How does a binder grip a site that is part polar backbone and part oily surface? The target, an OmpR/PhoB-type domain-containing protein, poses this problem with a strand edge that offers hydrogen bonds beside a helix bearing nonpolar side chains. The binder is a nanobody. Nothing here comes from measurement: structures and outcomes alike are predicted.

Target sequence: MQRTAQVDGRQLDLTYLEFELLAHLVAHPGRVHSRDHLVSTVWGYGHVGDGRTVDVHIARLRRKLGAGHRDTIRTVRRVGYKYVPAAAH

Starting nanobody: QVQLVESGGGLVQPGGSLRLSCAASGFTFSDYSFSWVRQAPGEGFEWVSSINTGGTTDDGDSAKGRFTTSRDDAKNTLYLQMSNLQPEDTGVYYCATLLRSGGLFLFGSWGQGTQVTVSS

Structure prediction before any mutation:
């Protein structure tokens, strides 16, 4: 059975790594993750990659989440990224 | 390895009841929220209900007033008690791990499903 994601009833078309990155961020709301930490956690220790790979995936996630939700993934300048849940209203 | 296995489906008459179970293994059950999701023939997936780690439930429109979701963390089992079943409730019922933030739903691991058929 496949991973699936929806936002406000709309199906999101996420790749495996986009899903895993988003899930990791959402699972730790408010926590700032360095790019290196995200690479090791989401891509794994044997994966060849760097912080640019994370930046590309974040950009894709923001675009796919859309206007009401793209700001939930926050850039923390010179540190990395965090997830801040959207306001309930 | 993460596994979710649904059971308890079957054929019932309109107005009838069924209790579905979802047995989980390969992860710490109490750390996860779960969802029941169903699929009617030829249709997409419909969210039925969810239950968070604290046992608080949230029901989709089709489930309100008729279905009750519960969890037994000691038995690593999720339940769906369905009552007053109607033909439109026919479909395959899945349990899935859920990570939810407001209107964002991430369905991770899914079971294989159990068939529920409501017919006279």
């Amino acid at each position: 059975m496949q991973r699936t994601a929806q936002v406000d009833g709309r199906q999101l078309d996420l790749t495996y790594l986009e899903f895993e990155l988003l899930a990791h961020l959402v699972a730790h709301p408010g926590r700032v993750h360095s790019r290196d930490h995200l690479v090791s956690t989401v891509w794994g220790y044997g994966h060849v990659g760097d912080g640019r790979t994370v930046d590309v995936h974040i950009a894709r996630l923001r675009r796919k989440l859309g206007a009401g939700h793209r700001d939930t993934i926050r850039t923390v300048r010179r540190v990395g990224y965090k997830y801040v849940p959207a306001a309930a209203h | 390895q993460v596994q979710l296995v649904e059971s308890g489906g079957g054929l019932v008459q309109p107005g009838g009841s069924l209790r579905l179970s979802c047995a989980a293994s390969g992860f710490t059950f109490s750390d996860y929220s779960f969802s029941w999701v169903r699929q009617a023939p030829g249709e997409g997936f419909e969210w039925v209900s969810s239950i968070n780690t604290g046992g608080t439930t949230d029901d989709g429109d089709s489930a309100k007033g008729r279905f009750t979701t519960s969890r037994d963390d000691a038995k690593n089992t999720l339940y769906l008690q369905m009552s007053n079943l109607q033909p439109e409730d026919t479909g395959v019922y899945y349990c899935a791990t859920l990570l939810r933030s407001g209107g964002l739903f991430l369905f991770g691991s899914w079971g294989q499903g159990t068939q529920v058929t409501v017919s006279s």

Numbering runs sequentially along each chain, without an antibody scheme. In the starting model, the nanobody's CDR3 loop follows the strand edge, with Gly103, Phe105 and Phe107 making backbone hydrogen bonds to target Asp8, Gln6 and Thr4, respectively. Each mutant is made from, and compared with, the template: the best design so far, initially the starting nanobody.

## Mutant 1

Judge Leu104Tyr/Leu106Met/Phe107Ala: does predicted binding drop? Yes, steeply. In the template, Leu104 touches target Leu22, Leu106 nestles among target Ala5, Phe19, Leu22, Ala23 and Val26, and Phe107 covers target Thr4 and Gln6. The mutant cannot be placed reliably, perhaps because it disturbs all this packing at once.

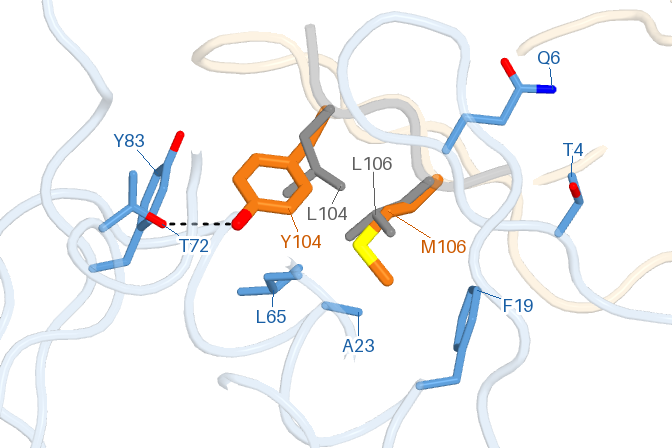
Leu104Tyr/Leu106Met is shown with old side chains in gray, new ones in orange, and target residues, including Phe19, Ala23 and Tyr83, in blue. The close-ups each come from a single predicted structure, whose polar contacts are dashed; the description keeps to bonds found in a majority of the models.

## Mutant 2

What does Leu104Ile/Phe105Leu do to predicted affinity? It lowers it. Residue 104 shifts from target Leu22 to target Leu65 and Tyr83, while Leu105 keeps its backbone bond. The binder's Ser101 gains a backbone hydrogen bond to target Tyr83, but its Trp110 loses target Thr4. Even conservative swaps can evidently rearrange the fit.

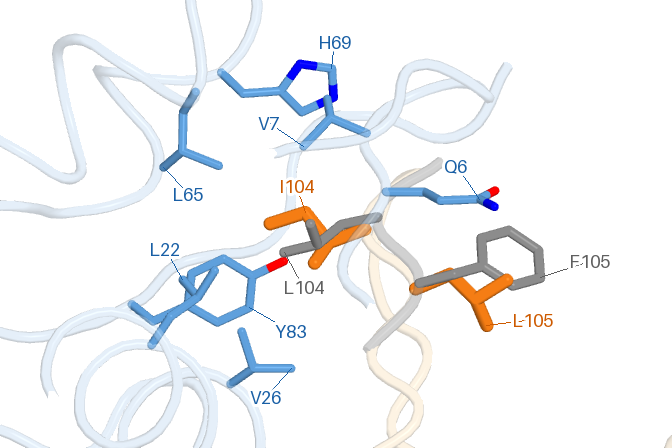
Leu104Ile/Phe105Leu appears with target Gln6, Leu22, Leu65 and Tyr83.

## Mutant 3

Would you expect Leu99Thr/Phe105Arg/Leu106Arg to destabilise the complex? Yes, it is likely much less stable. The template's Leu99 rests on target Ala23 and Ala27, beside the patch that holds Leu106. No dependable arrangement emerges for the mutant. Burying arginine's charge in that patch is a plausible cause, though the other swaps may contribute.

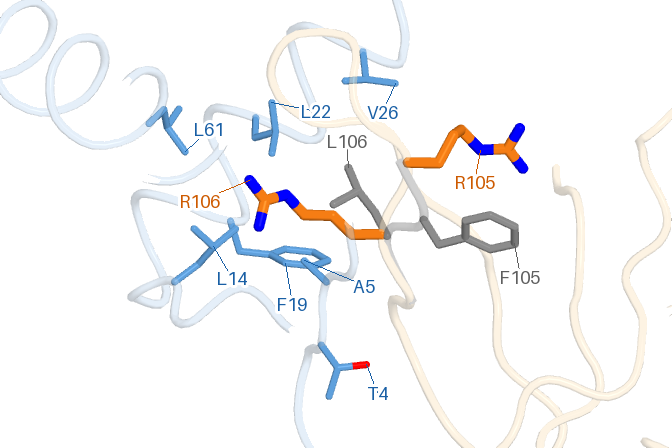
Phe105Arg/Leu106Arg is laid onto the template's pose, with target Phe19, Leu22 and Val26.

## Mutant 4

After Ser101Arg/Phe107Lys, does binding go down? Yes, it is predicted to fall sharply. Ser101 normally hydrogen-bonds to target Tyr83, and Phe107 lays its ring over the strand. Long, charged side chains may suit neither role, but the mutant's position is too uncertain to tell.

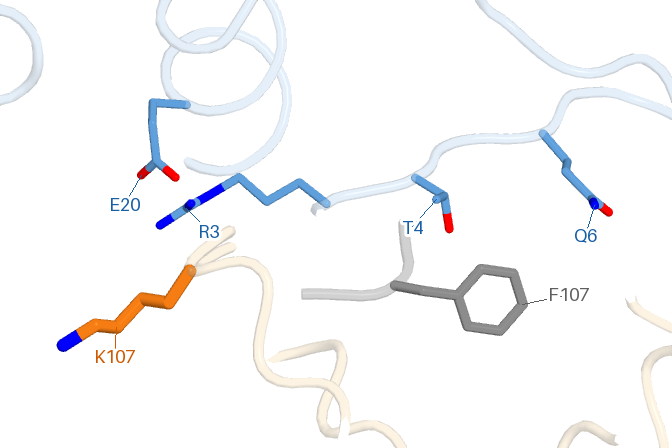
Phe107Lys is overlaid on the template's pose, with target Arg3, Thr4 and Gln6.

## Mutant 5

Is it true that Gly103Ala/Phe105Ile/Leu106Tyr would impair recognition? True, predicted recognition suffers badly. The swaps alter two strand-pairing residues and the leucine facing the helix, leaving no trustworthy model of the complex. Tyrosine's hydroxyl may lack a partner in that oily patch.

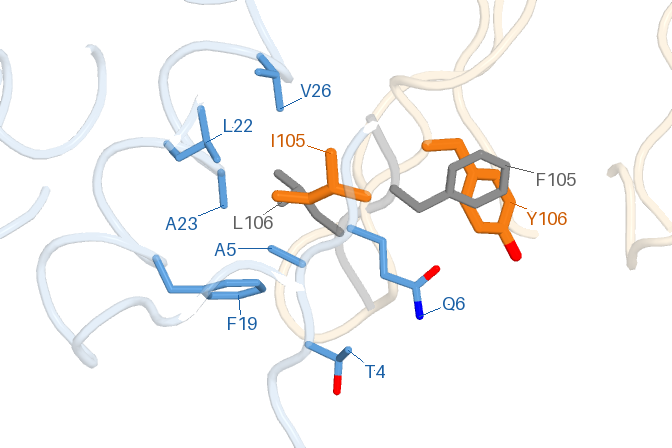
Phe105Ile/Leu106Tyr is drawn with target Gln6, Phe19, Leu22 and Val26.

## Mutant 6

Consider Asn52Asp/Leu98Ile/Phe105Leu: does predicted binding drop? Yes, by a wide margin. Neither Asn52 in CDR2 nor Leu98 in CDR3 steadily touches the target, and Phe105 bonds through its backbone. These contacts do not explain why the mutant finds no convincing fit.

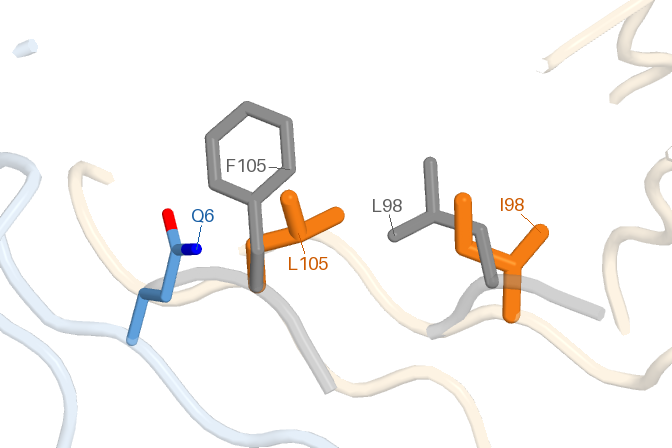
Leu98Ile/Phe105Leu is shown with target Gln6.

## Mutant 7

What does Leu104Ile/Leu106Ser/Phe107Ile do to computed affinity? It lowers it greatly. The template's leucines meet the target helix and its Phe107 covers the strand, whereas the mutant's placement is unresolved. Small, polar serine probably leaves the helix patch unfilled, and isoleucine offers the strand no flat ring.

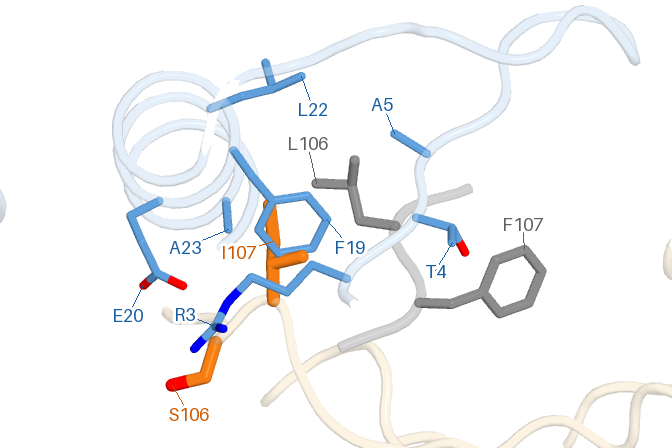
Leu106Ser/Phe107Ile is laid onto the template's pose, with target Thr4, Phe19 and Leu22.

## Mutant 8

Would you expect Leu99Tyr/Phe105Ala/Phe107Gly to destabilise the complex? Yes, severe destabilisation is predicted. Glycine removes the side chain covering target Thr4 and Gln6, while tyrosine adds bulk where Leu99 meets the helix. No reliable complex results. Alanine and glycine favor strands less than phenylalanine does, so backbone pairing may also suffer.

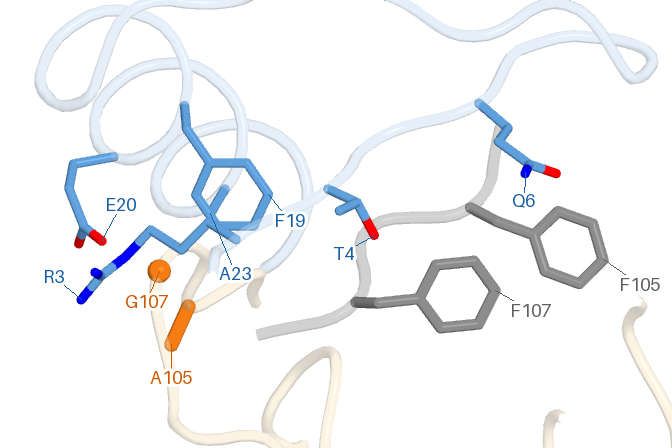
Phe105Ala/Phe107Gly is overlaid on the template's pose, with target Thr4, Gln6 and Phe19.

## Mutant 9

After Gly103Lys/Leu104Phe/Phe107Leu, does predicted binding go down? Yes, it does. Lys103 adds packing against target Asp8 and His69, and Phe104 extends its reach from target Leu22 to Val7, Val26, Leu65 and Tyr83 as well. However, Leu107 retains only its backbone bond, Leu106 loses target Val26, and Trp110 loses target Thr4. The losses seem to outweigh the gains.

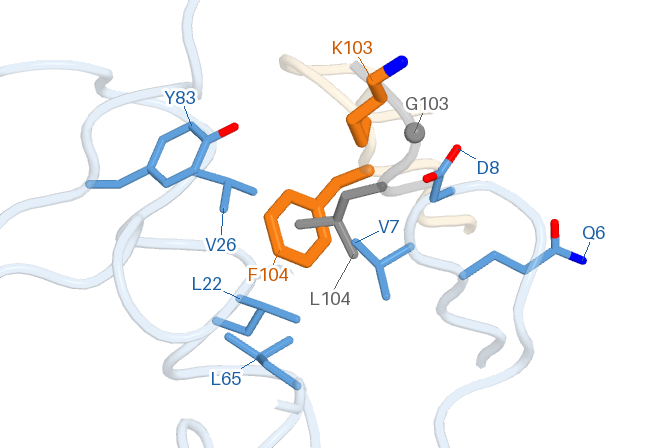
Gly103Lys/Leu104Phe appears with target Val7, Asp8, Leu22 and Tyr83.

## Mutant 10

Is it true that Phe105Trp/Leu106Phe/Phe107His would impair recognition? No, predicted recognition stays about level, and the template is kept. Phe106 touches the same target residues as leucine, suggesting room for a nonpolar ring. Trp105 and His107 preserve the backbone bonds, although His107 loses the packing on the strand. Leu104 moves from target Leu22 to target Tyr83.

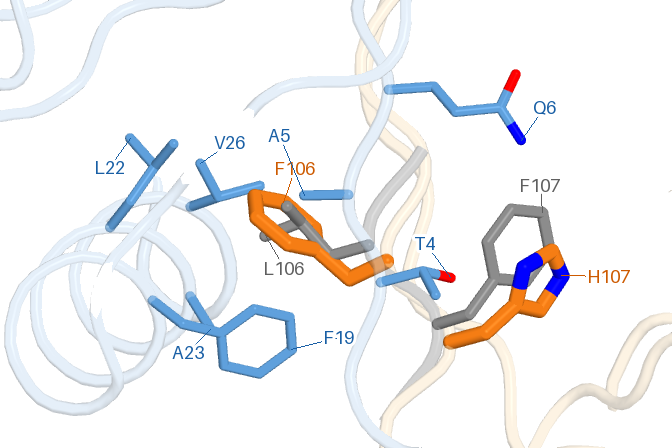
Leu106Phe/Phe107His is drawn with target Thr4, Phe19, Leu22 and Val26.

## Mutant 11

Judge Asn52Asp/Leu98Ala/Phe105Leu: does predicted binding drop? Yes, it drops. Residues 52 and 98 still make no steady target contact, and Leu105 still bonds to target Gln6, so the contacts offer no explanation. Mutant 6 differs only in having Ile98 and fares worse, hinting that this position influences the loop's shape.

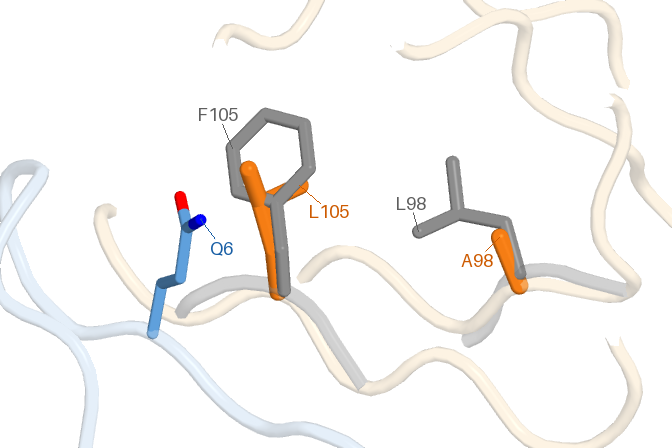
Leu98Ala/Phe105Leu is shown with target Gln6.

## Mutant 12

What does Asn52Asp/Leu99Met/Gly103Ser do to predicted affinity? It raises it, and this mutant becomes the template. Met99 keeps leucine's contacts with target Ala23 and Ala27 and also reaches target Val26. Ser103 retains the backbone bond to target Asp8, adding another hydrogen bond and packing there. Asp52 has no lasting target contact. Either new interaction could help, but no swap is tested alone.

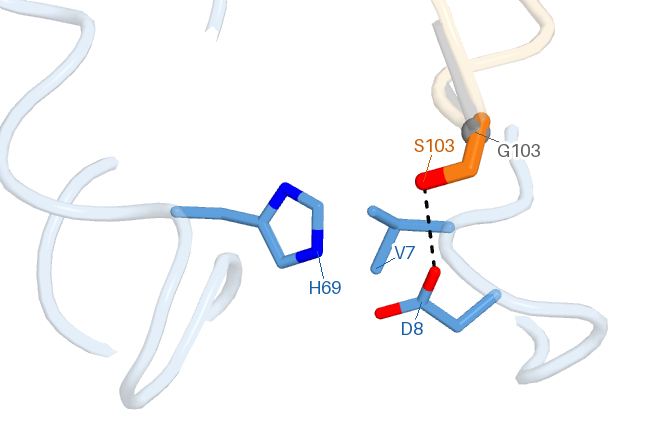
Gly103Ser appears with target Val7, Asp8 and His69.

## Mutant 13

Would you expect Leu104Arg/Gly108Asp/Ser109Thr to destabilise the complex? Yes, it is likely far less stable. In the new template, Leu104 touches target Val7 and Leu22, Gly108 pairs with the backbone of target Arg3, and Ser109 has no steady target partner. The mutant has no settled position, possibly because arginine brings charge to a nonpolar spot or aspartate strains the loop.

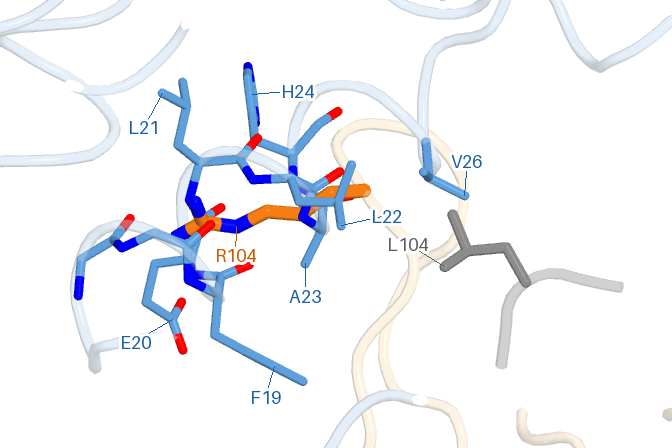
Leu104Arg is laid onto the template's pose, with target Phe19, Leu22 and Val26.

## Mutant 14

After Leu104Gln/Phe105Tyr/Ser109Thr, does binding go down? Yes, a large fall is predicted. Glutamine puts a polar amide where leucine meets target Val7 and Leu22, whereas Tyr105 could in principle keep its backbone bond. Suspicion therefore falls on Gln104, though there is no credible structure to check it against.

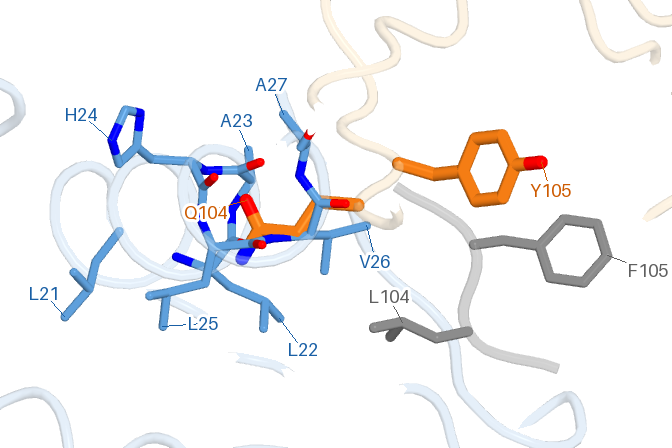
Leu104Gln/Phe105Tyr is overlaid on the template's pose, with target Leu22, Ala23 and Val26.

## Mutant 15

Is it true that Ser103Pro/Leu104Thr/Leu106Thr would impair recognition? True, modelled recognition is greatly impaired. Ser103 pairs with target Asp8, and proline has no backbone NH to donate. The threonines replace both leucines with shorter, more polar groups. Pairing and packing may fail together, as the mutant cannot be positioned with confidence.

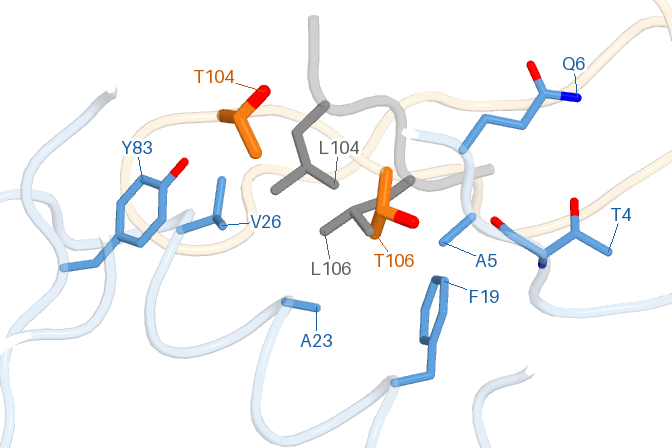
Leu104Thr/Leu106Thr is laid onto the template's pose, with target Ala5, Phe19 and Val26.

## Mutant 16

Consider Phe107Tyr/Ser109Asp: does predicted binding drop? No, it climbs, and both swaps join the template. Phe107 in the outgoing template packs only against target Gln6, while Tyr107 also covers target Thr4 and keeps the backbone bond. Asp109 makes no steady target contact, but its charge could still contribute.

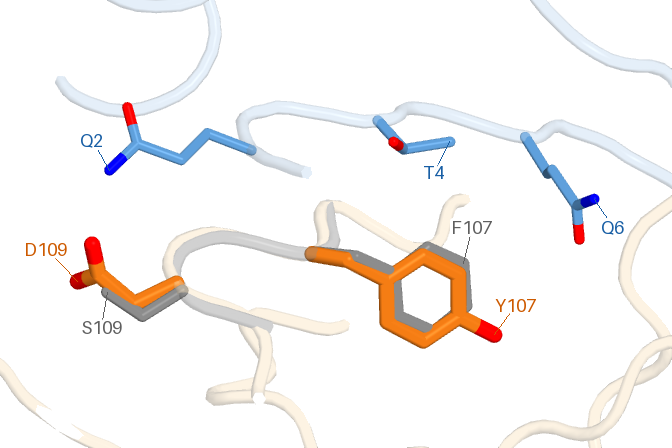
Phe107Tyr/Ser109Asp is drawn with target Gln2, Thr4 and Gln6.

## Mutant 17

What does Tyr32His/Phe34Leu/Ser103Lys do to predicted affinity? It raises it, and all three swaps are kept. Lys103 preserves the backbone bond and packing with target Asp8 but gives up serine's extra hydrogen bond. CDR1 residues 32 and 34 have no steady target contact before or after. Attraction between lysine and aspartate may help, yet Lys103 also occurs in the unsuccessful mutant 9, so the cause remains open.

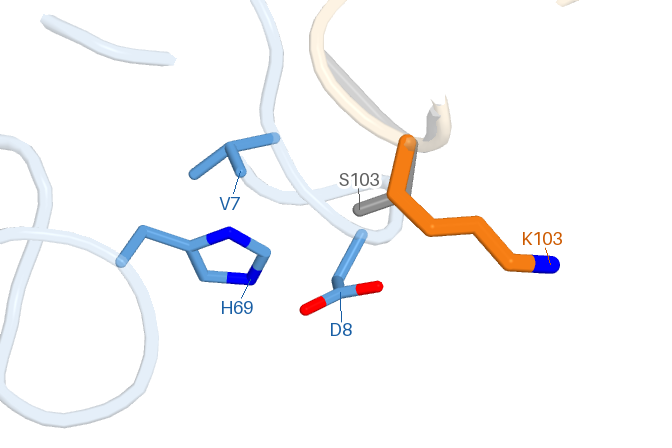
Ser103Lys appears with target Val7, Asp8 and His69.

## What the predictions favor

The best design is mutant 17, predicted to be far better than the start. It carries Tyr32His/Phe34Leu/Asn52Asp/Leu99Met/Gly103Lys/Phe107Tyr/Ser109Asp.

Final sequence: QVQLVESGGGLVQPGGSLRLSCAASGFTFSDHSLSWVRQAPGEGFEWVSSIDTGGTTDDGDSAKGRFTTSRDDAKNTLYLQMSNLQPEDTGVYYCATLMRSGKLFLYGDWGQGTQVTVSS

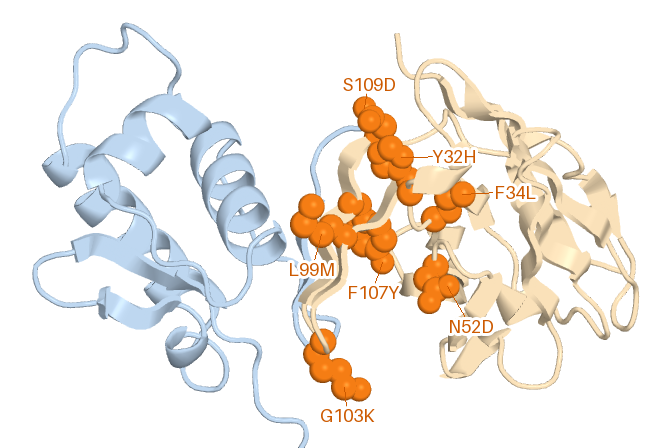
The whole final complex shows the target in pale blue, the binder in pale orange, and side chains that differ from the start as orange spheres.

The predictions favor a CDR3 that pairs with the target strand while covering the neighboring helix. In the confidently modelled final interface, binder residues 103, 105, 107 and 108 bond to the backbone of target Asp8, Gln6, Thr4 and Arg3. The binder's Ser101 hydrogen-bonds to target Tyr83, and its framework residues Phe45 and Trp110 rest against the target's N-terminal stretch.

On the helix side, the favored side chains are nonpolar: methionine at 99, leucine at 104, and leucine at 106, where phenylalanine also seems tolerated. Along the strand, they are lysine or serine at 103, phenylalanine or perhaps tryptophan at 105, an aromatic ring such as tyrosine at 107, and glycine at 108. Because the swaps come in groups, these preferences are inferences. The predictions argue most consistently against charged or polar groups at 104 and 106, and against stripping the rings from 105 and 107.